The target is a glyoxalase-related domain-containing protein from Rhodobacterales, and the sequence used here may represent a single domain of it.

Target sequence: MQKDIPLPPVGELKAEARLLRTEAAKLGQPISHSTALERVAEYYGYRNWNILHARAANAPELQVGMRVEGCYLGQRFTGYVHGLAACGPNGHRRITLHFDKPVDVVQFDSFSSWRQRVSAVIDAGDRSPQKTSNGQPHLAVSPLT

Starting sequence of the 63-residue minibinder: SKRYRRLFGLIFFFLAQEESAKNLRKFLERNGVTDEEIIREAIYAMENDKERFYRIMERLFLQ

Folding the sequences together gives this model.
Amino acid sequence: MQKDIPLPPVGELKAEARLLRTEAAKLGQPISHSTALERVAEYYGYRNWNILHARAANAPELQVGMRVEGCYLGQRFTGYVHGLAACGPNGHRRITLHFDKPVDVVQFDSFSSWRQRVSAVIDAGDRSPQKTSNGQPHLAVSPLT
Amino acid sequence: SKRYRRLFGLIFFFLAQEESAKNLRKFLERNGVTDEEIIREAIYAMENDKERFYRIMERLFLQ
Repeated sequence: MQKDIPLPPVGELKAEARLLRTEAAKLGQPISHSTALERVAEYYGYRNWNILHARAANAPELQVGMRVEGCYLGQRFTGYVHGLAACGPNGHRRITLHFDKPVDVVQFDSFSSWRQRVSAVIDAGDRSPQKTSNGQPHLAVSPLT
Repeated sequence: SKRYRRLFGLIFFFLAQEESAKNLRKFLERNGVTDEEIIREAIYAMENDKERFYRIMERLFLQ
């Protein structure tokens, strides 16, 4: 069994490469996209991008029945994926979660409101696009392993 | 922020691999580090002691 620290999603790794390209250009030393990807791979301790990409792409995708953990409206949870359906382009999915214990979602009702099953749209990074007033996603989900 | 720290870590790694004093100075000056002694210390560390280089850069940018 692997003991590696979890990698960011492939999309985030590619975003890091784009940001590196921007910074290198500001320094007067532009680099190609492929060079930036190789530098990102080296930063994470991999020999090249193909290896890093294969490792990040083979991270478990969320699927129905999977044990998960995360944060919903500021409350940490554990539970499982009850439903998962594609929702438009760009890797968005509608996820339905069943929490192991009810979660107090007070932010919507101005008083305690307990929920054990919720639905939300998540992006390719398994986070909702909506954010709370303090900047956290309404929902963030990860496999519980 | 964790995203901010990861981006800086990647940039410091890139600078250390480049080993360009000109690029490091440019980066430092653009980010508000203009003390010549600090700049020279960072350049010397980048060239001679990468662990010290990362500590200097973390102190300057990541607290």

The site is mostly helical. It combines a nonpolar surface, formed by target Leu19, Leu20, Ala24, Leu27, Val40 and Tyr43, with polar residues that include Glu12, Glu16, Glu23, Arg39 and the loop residue Gln29. The binder meets it mainly through its first two helices. All structures are computed, and every binding outcome is inferred from them rather than measured. Each variant is ranked against the reference, the best design up to that point.

Trial 1 introduces Arg30Gln in the binder's second helix, and predicted binding is weaker. Arg30 rests against target Lys26, whereas the glutamine variant cannot be placed reliably on the target. The longer side chain may support the starting interface, but without a dependable structure the cause is uncertain.

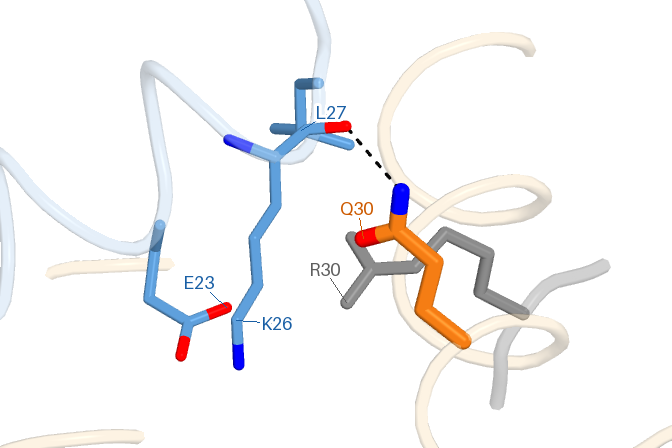
Binder Arg30Gln is shown with the old side chain in gray, the new one in orange, and target Glu23, Lys26 and Leu27 in blue. Throughout, dashed lines are the polar contacts of just the one model drawn; the discussion ignores those that don't recur across predictions.

Trial 2 combines Leu7Arg in the first helix with Asn23Ala in the second, and predicted affinity rises sharply. Arg7 keeps the leucine's contact with target Leu19 and adds a salt bridge to target Glu23, as suits a long side chain with a charged tip. Binder Ala23 lies against target Gln29, giving up the asparagine's hydrogen bond to it and its contact with target Leu27. Binder Phe14 also reaches Gln29, binder Ser20 replaces Glu18 as its hydrogen-bond partner, and binder Phe27 meets target Leu27. Neither mutation can be credited alone, and both enter the reference.

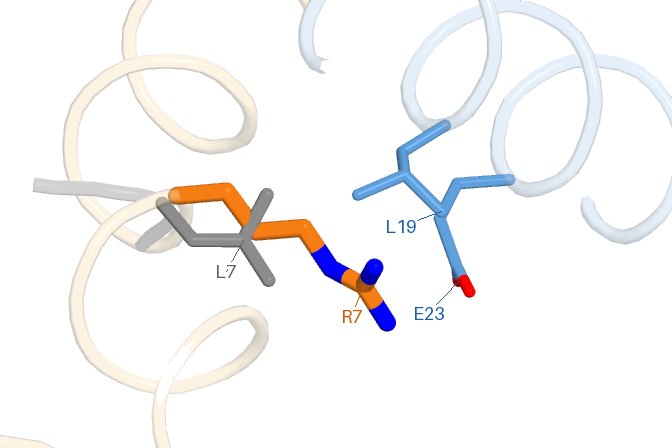
Leu7Arg is shown with target Leu19 and Glu23, the old binder superimposed on the new pose.

In trial 3, Phe14Leu in the first helix is predicted to weaken binding greatly. The phenylalanine spans target Leu20, Ala24, Gln29 and Ile31, while leucine retains only Leu20 and Ala24. The salt bridge from binder Glu18 to target Arg39 also disappears. A large ring appears necessary to fill the space between the target's helix and loop.

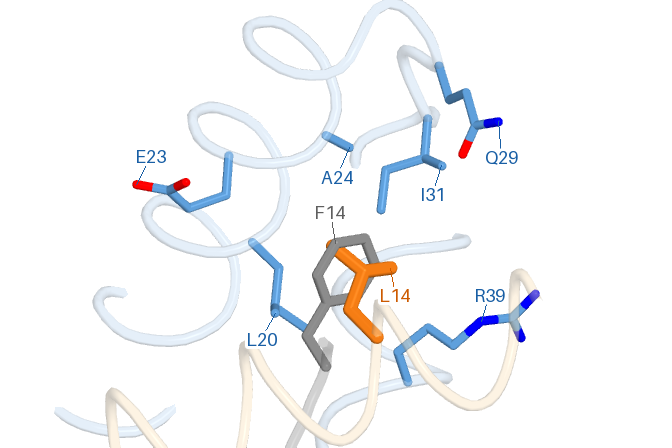
Phe14Leu is shown among target Leu20, Ala24, Gln29, Ile31 and Arg39.

With Arg7Ile in trial 4, predicted affinity falls steeply. Arg7 contacts target Leu19 and Glu23, but the isoleucine variant yields no trustworthy arrangement of the complex. A nonpolar, β-branched side chain may be a poor match for a helical position bordered by acidic target residues.

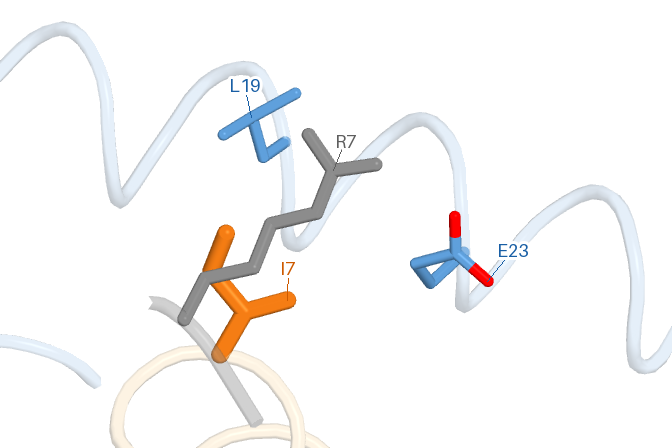
Arg7Ile is shown beside target Leu19 and Glu23.

Trial 5 tests Lys2Thr at the start of the first helix, and predicted binding is essentially unchanged. Lys2 only grazes target Lys131 and threonine finds no lasting partner, so little seems to depend on this side chain. The reference keeps lysine.

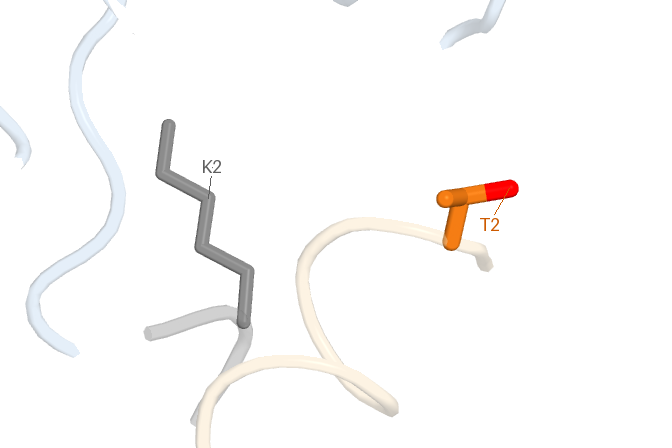
Lys2Thr is shown with the old binder overlaid on the new pose and no target residue close enough to draw.

Glu18Gln, in trial 6, likewise leaves predicted affinity about level and is not retained. This binder loop residue trades its salt bridge with target Arg39 for a hydrogen bond to target Gln29, while binder Gln17 picks up a hydrogen bond to Arg39. The polar gains plausibly offset the loss.

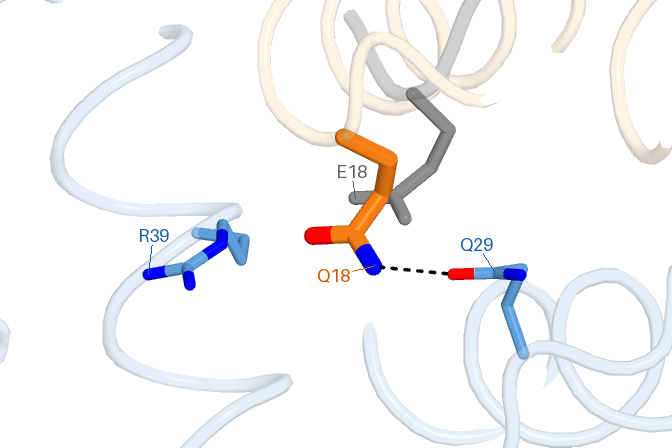
Glu18Gln is shown with target Gln29 and Arg39.

In trial 7, Phe8Met in the first helix is predicted to strengthen binding. Neither side chain contacts the target consistently. Elsewhere, binder Gln17 gains a hydrogen bond to target Arg39, and binder Ser20 and Ala23 lose their contacts with target Gln29. These shifts do not clearly explain the improvement. Met8 is carried forward.

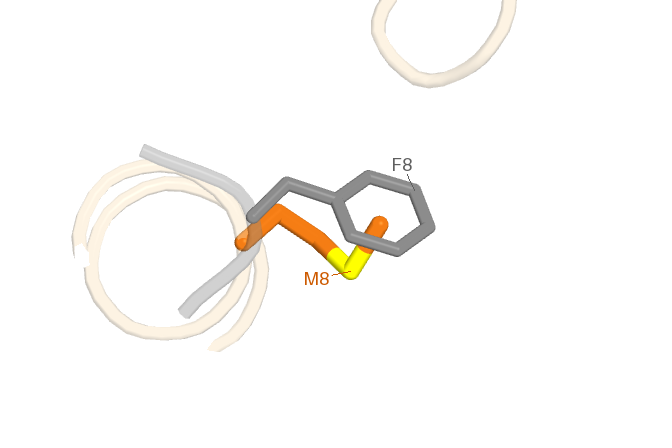
Phe8Met is shown with no target residue near enough to appear.

Trial 8 pairs Leu10Phe with Phe13Tyr, and predicted binding is much weaker. In the reference, Leu10 sits among target Glu16, Leu20, Val40 and Tyr43, and Phe13 lies on target Glu42 and Tyr43. The variant has no reliable bound model. Added bulk in the middle of the first helix may disturb the fit, although either mutation could be responsible.

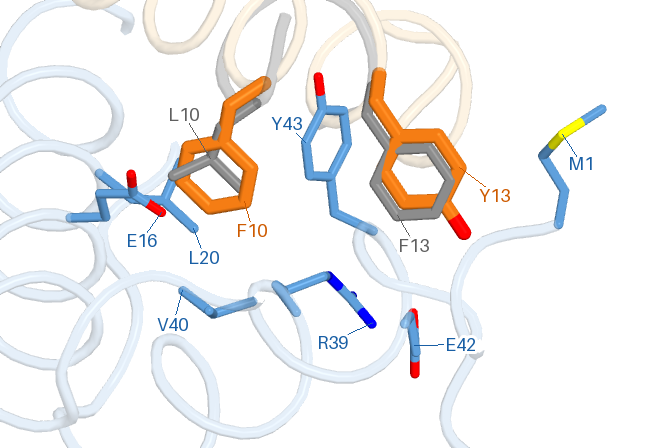
Leu10Phe and Phe13Tyr are shown with target residues including Glu16, Leu20, Val40, Glu42 and Tyr43.

Phe13Leu and Tyr54Met, made together in trial 9, are expected to hurt binding. Leu13 reaches target Glu42 and Tyr43 just as phenylalanine does, and position 54, in the binder's fourth helix, has no persistent target contact in either form. Binder Ser20 even regains its hydrogen bond to target Gln29. The contacts leave the decline unexplained, though an aromatic ring may cover Tyr43 better than leucine can.

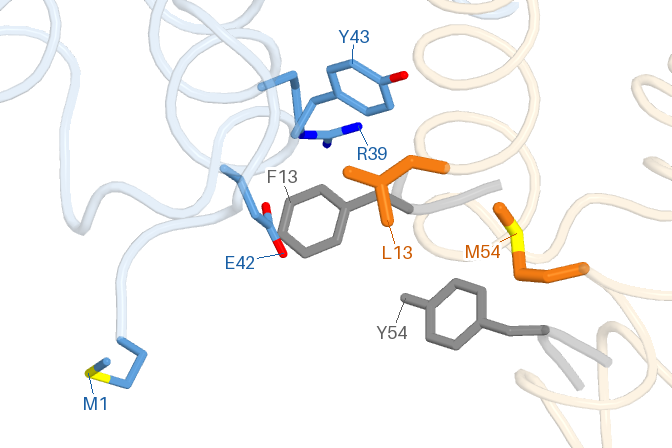
Phe13Leu and Tyr54Met are shown with target Met1, Arg39, Glu42 and Tyr43.

Trial 10 applies Arg30Gln to the current reference, with no appreciable change in predicted binding. Here Arg30 forms a salt bridge with target Glu23 and leans on target Lys26, whereas glutamine only brushes target Lys26 and Leu27. The contrast with trial 1 suggests that the intervening mutations make the interface less dependent on this position. Arg30 stays.

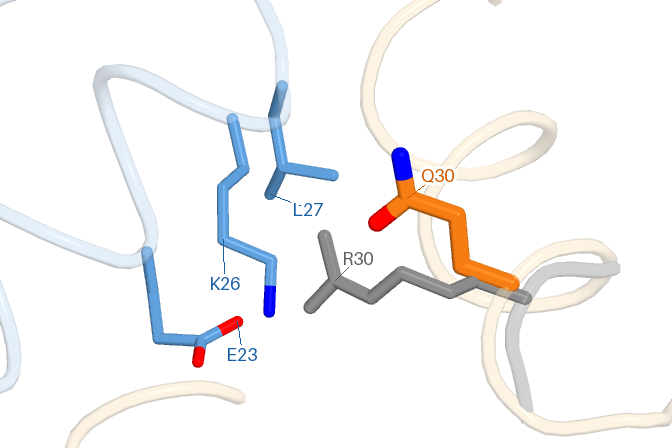
Arg30Gln is shown near target Glu23, Lys26 and Leu27.

For Arg30Met in trial 11, predicted affinity is again about the same, and the reference stands. Methionine preserves the packing against target Lys26 but cannot form the salt bridge to target Glu23. As in trial 10, that charge pair appears dispensable in this background.

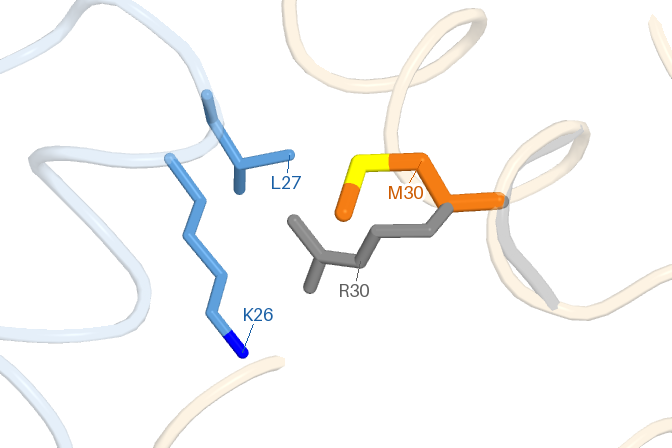
Arg30Met is shown with target Lys26 and Leu27, the old binder aligned to the new pose.

Trial 12 makes Arg7Gln, which has little effect on predicted binding and is not adopted. In this reference the Arg7 salt bridge goes to target Glu12; glutamine loses it but still lies against target Leu19. Given the result for isoleucine, a flexible chain with a polar end may matter more here than a positive charge.

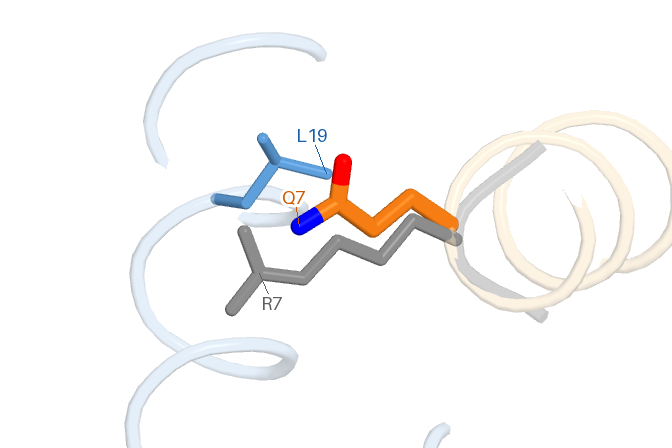
Arg7Gln is shown beside target Leu19, with the old binder placed on the new pose.

In trial 13, Gly9Tyr in the first helix lowers predicted affinity. Glycine has only marginal contact with target Tyr43, while the new ring packs against it, and binder Gln17 loses its hydrogen bond to target Arg39. The extra bulk may displace neighboring interactions by enough to outweigh the added packing.

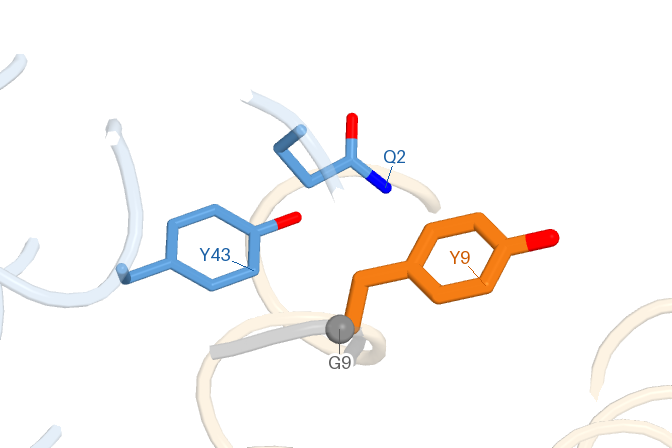
Gly9Tyr is shown with target Gln2 and Tyr43.

Leu10Met, in trial 14, is predicted to weaken binding severely. Leucine nestles among target Glu16, Leu20, Val40 and Tyr43, but the methionine variant's position on the target is uncertain. Since both residues are nonpolar and similar in size, the pocket probably favors leucine's branched shape.

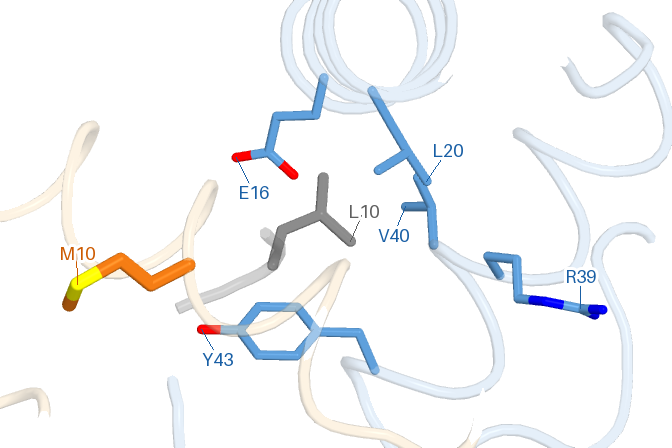
Leu10Met is shown on the earlier design's pose, among target Glu16, Leu20, Arg39, Val40 and Tyr43.

Trial 15 introduces Phe14Trp, and predicted binding holds roughly steady. Tryptophan keeps the contacts with target Leu20, Ala24 and Gln29 and exchanges target Ile31 for Arg39. Alongside trial 3, this suggests that either large aromatic ring can cover the patch. Phe14 remains in the reference.

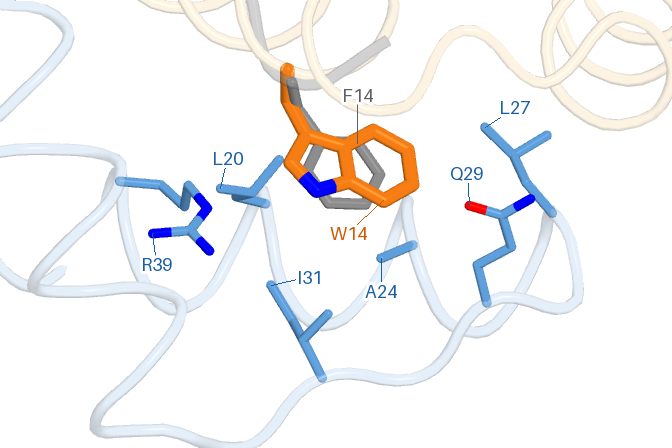
Phe14Trp is shown with target Leu20, Ala24, Leu27, Gln29, Ile31 and Arg39.

With Glu19Gly in trial 16, predicted binding is stronger. The glutamate, in the loop after the binder's first helix, has no stable target partner, and glycine only skims target Gln29. However, binder Glu18 and Ser20 gain backbone hydrogen bonds to Gln29, and the Ser20 side chain bonds to it as well. Binder Phe14 loses contact with Gln29, and binder Gln17 with target Arg39. Glycine's flexibility may let the binder loop settle against the target loop. Gly19 joins the reference.

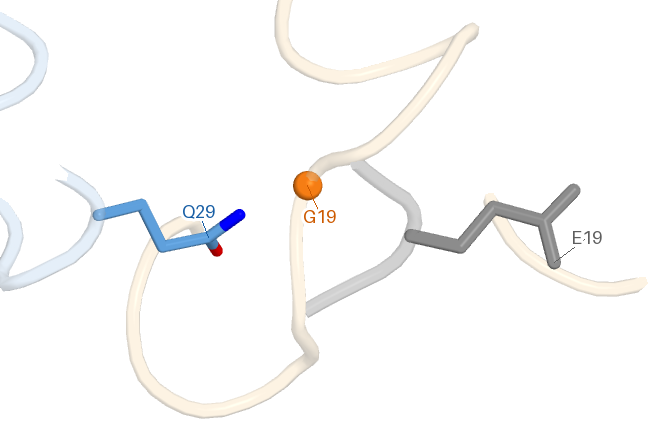
Glu19Gly is shown next to target Gln29, the old binder superimposed on the new pose.

Trial 17 combines Arg3Ile and Leu10Phe in the first helix, and predicted affinity drops markedly. Ile3 loses the arginine's salt bridge to target Glu12 and scarcely reaches that residue. Phe10 keeps target Glu16, Val40 and Tyr43 but contacts Tyr44 in place of Leu20. Binder Arg7 also loses its bridge to Glu12, and binder Arg6 gains packing on Glu16 while losing a backbone hydrogen bond to Tyr43. Lost charge pairing and a poorer pocket fit could both contribute, and the trial does not separate them.

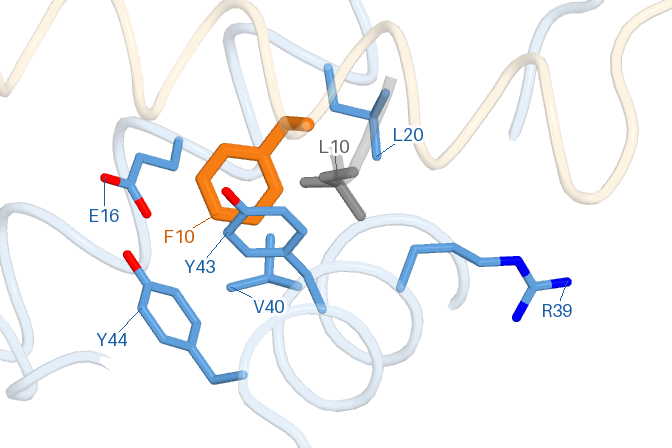
Leu10Phe is shown among target Glu16, Leu20, Arg39, Val40, Tyr43 and Tyr44.

The highest-ranked design is the trial 16 variant, which carries Leu7Arg, Phe8Met, Glu19Gly and Asn23Ala. Its predicted binding is far stronger than that of the starting design, and its interface is modelled with confidence.

Final sequence: SKRYRRRMGLIFFFLAQEGSAKALRKFLERNGVTDEEIIREAIYAMENDKERFYRIMERLFLQ

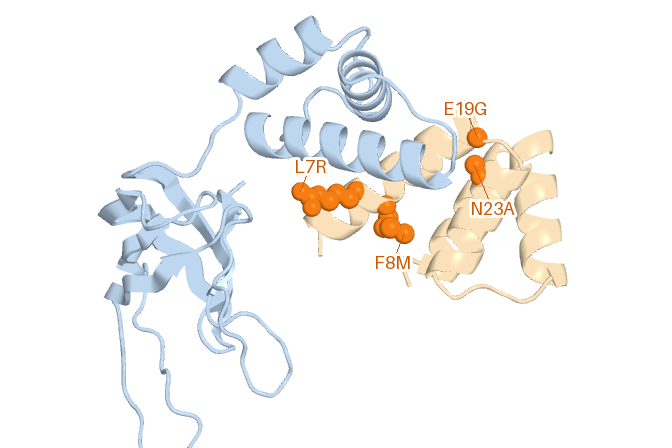
The whole final complex is shown with the target in pale blue, the binder in pale orange, and side chains that differ from the start as orange spheres.

Against this target, the predictions favor a first helix with a closely fitted nonpolar face: leucine at binder position 10 between target Leu20, Val40 and Tyr43, a large aromatic at 14 over target Leu20 and Ala24, and, less certainly, phenylalanine at 13. Binder Arg3 and Arg6 complement the acidic patch at target Glu12 and Glu16, although neither is tested alone, and position 7 accepts arginine or glutamine over target Leu19. The predictions also favor methionine at 8 and glycine at 19, with the binder loop hydrogen-bonded to target Gln29. Alanine at 23 is supported only together with Arg7, while positions 2 and 18, and position 30 in the improved background, tolerate the replacements tried. The changes to avoid, by these predictions, are methionine and probably phenylalanine at 10, leucine at 14, isoleucine at 7 and a bulky tyrosine at 9.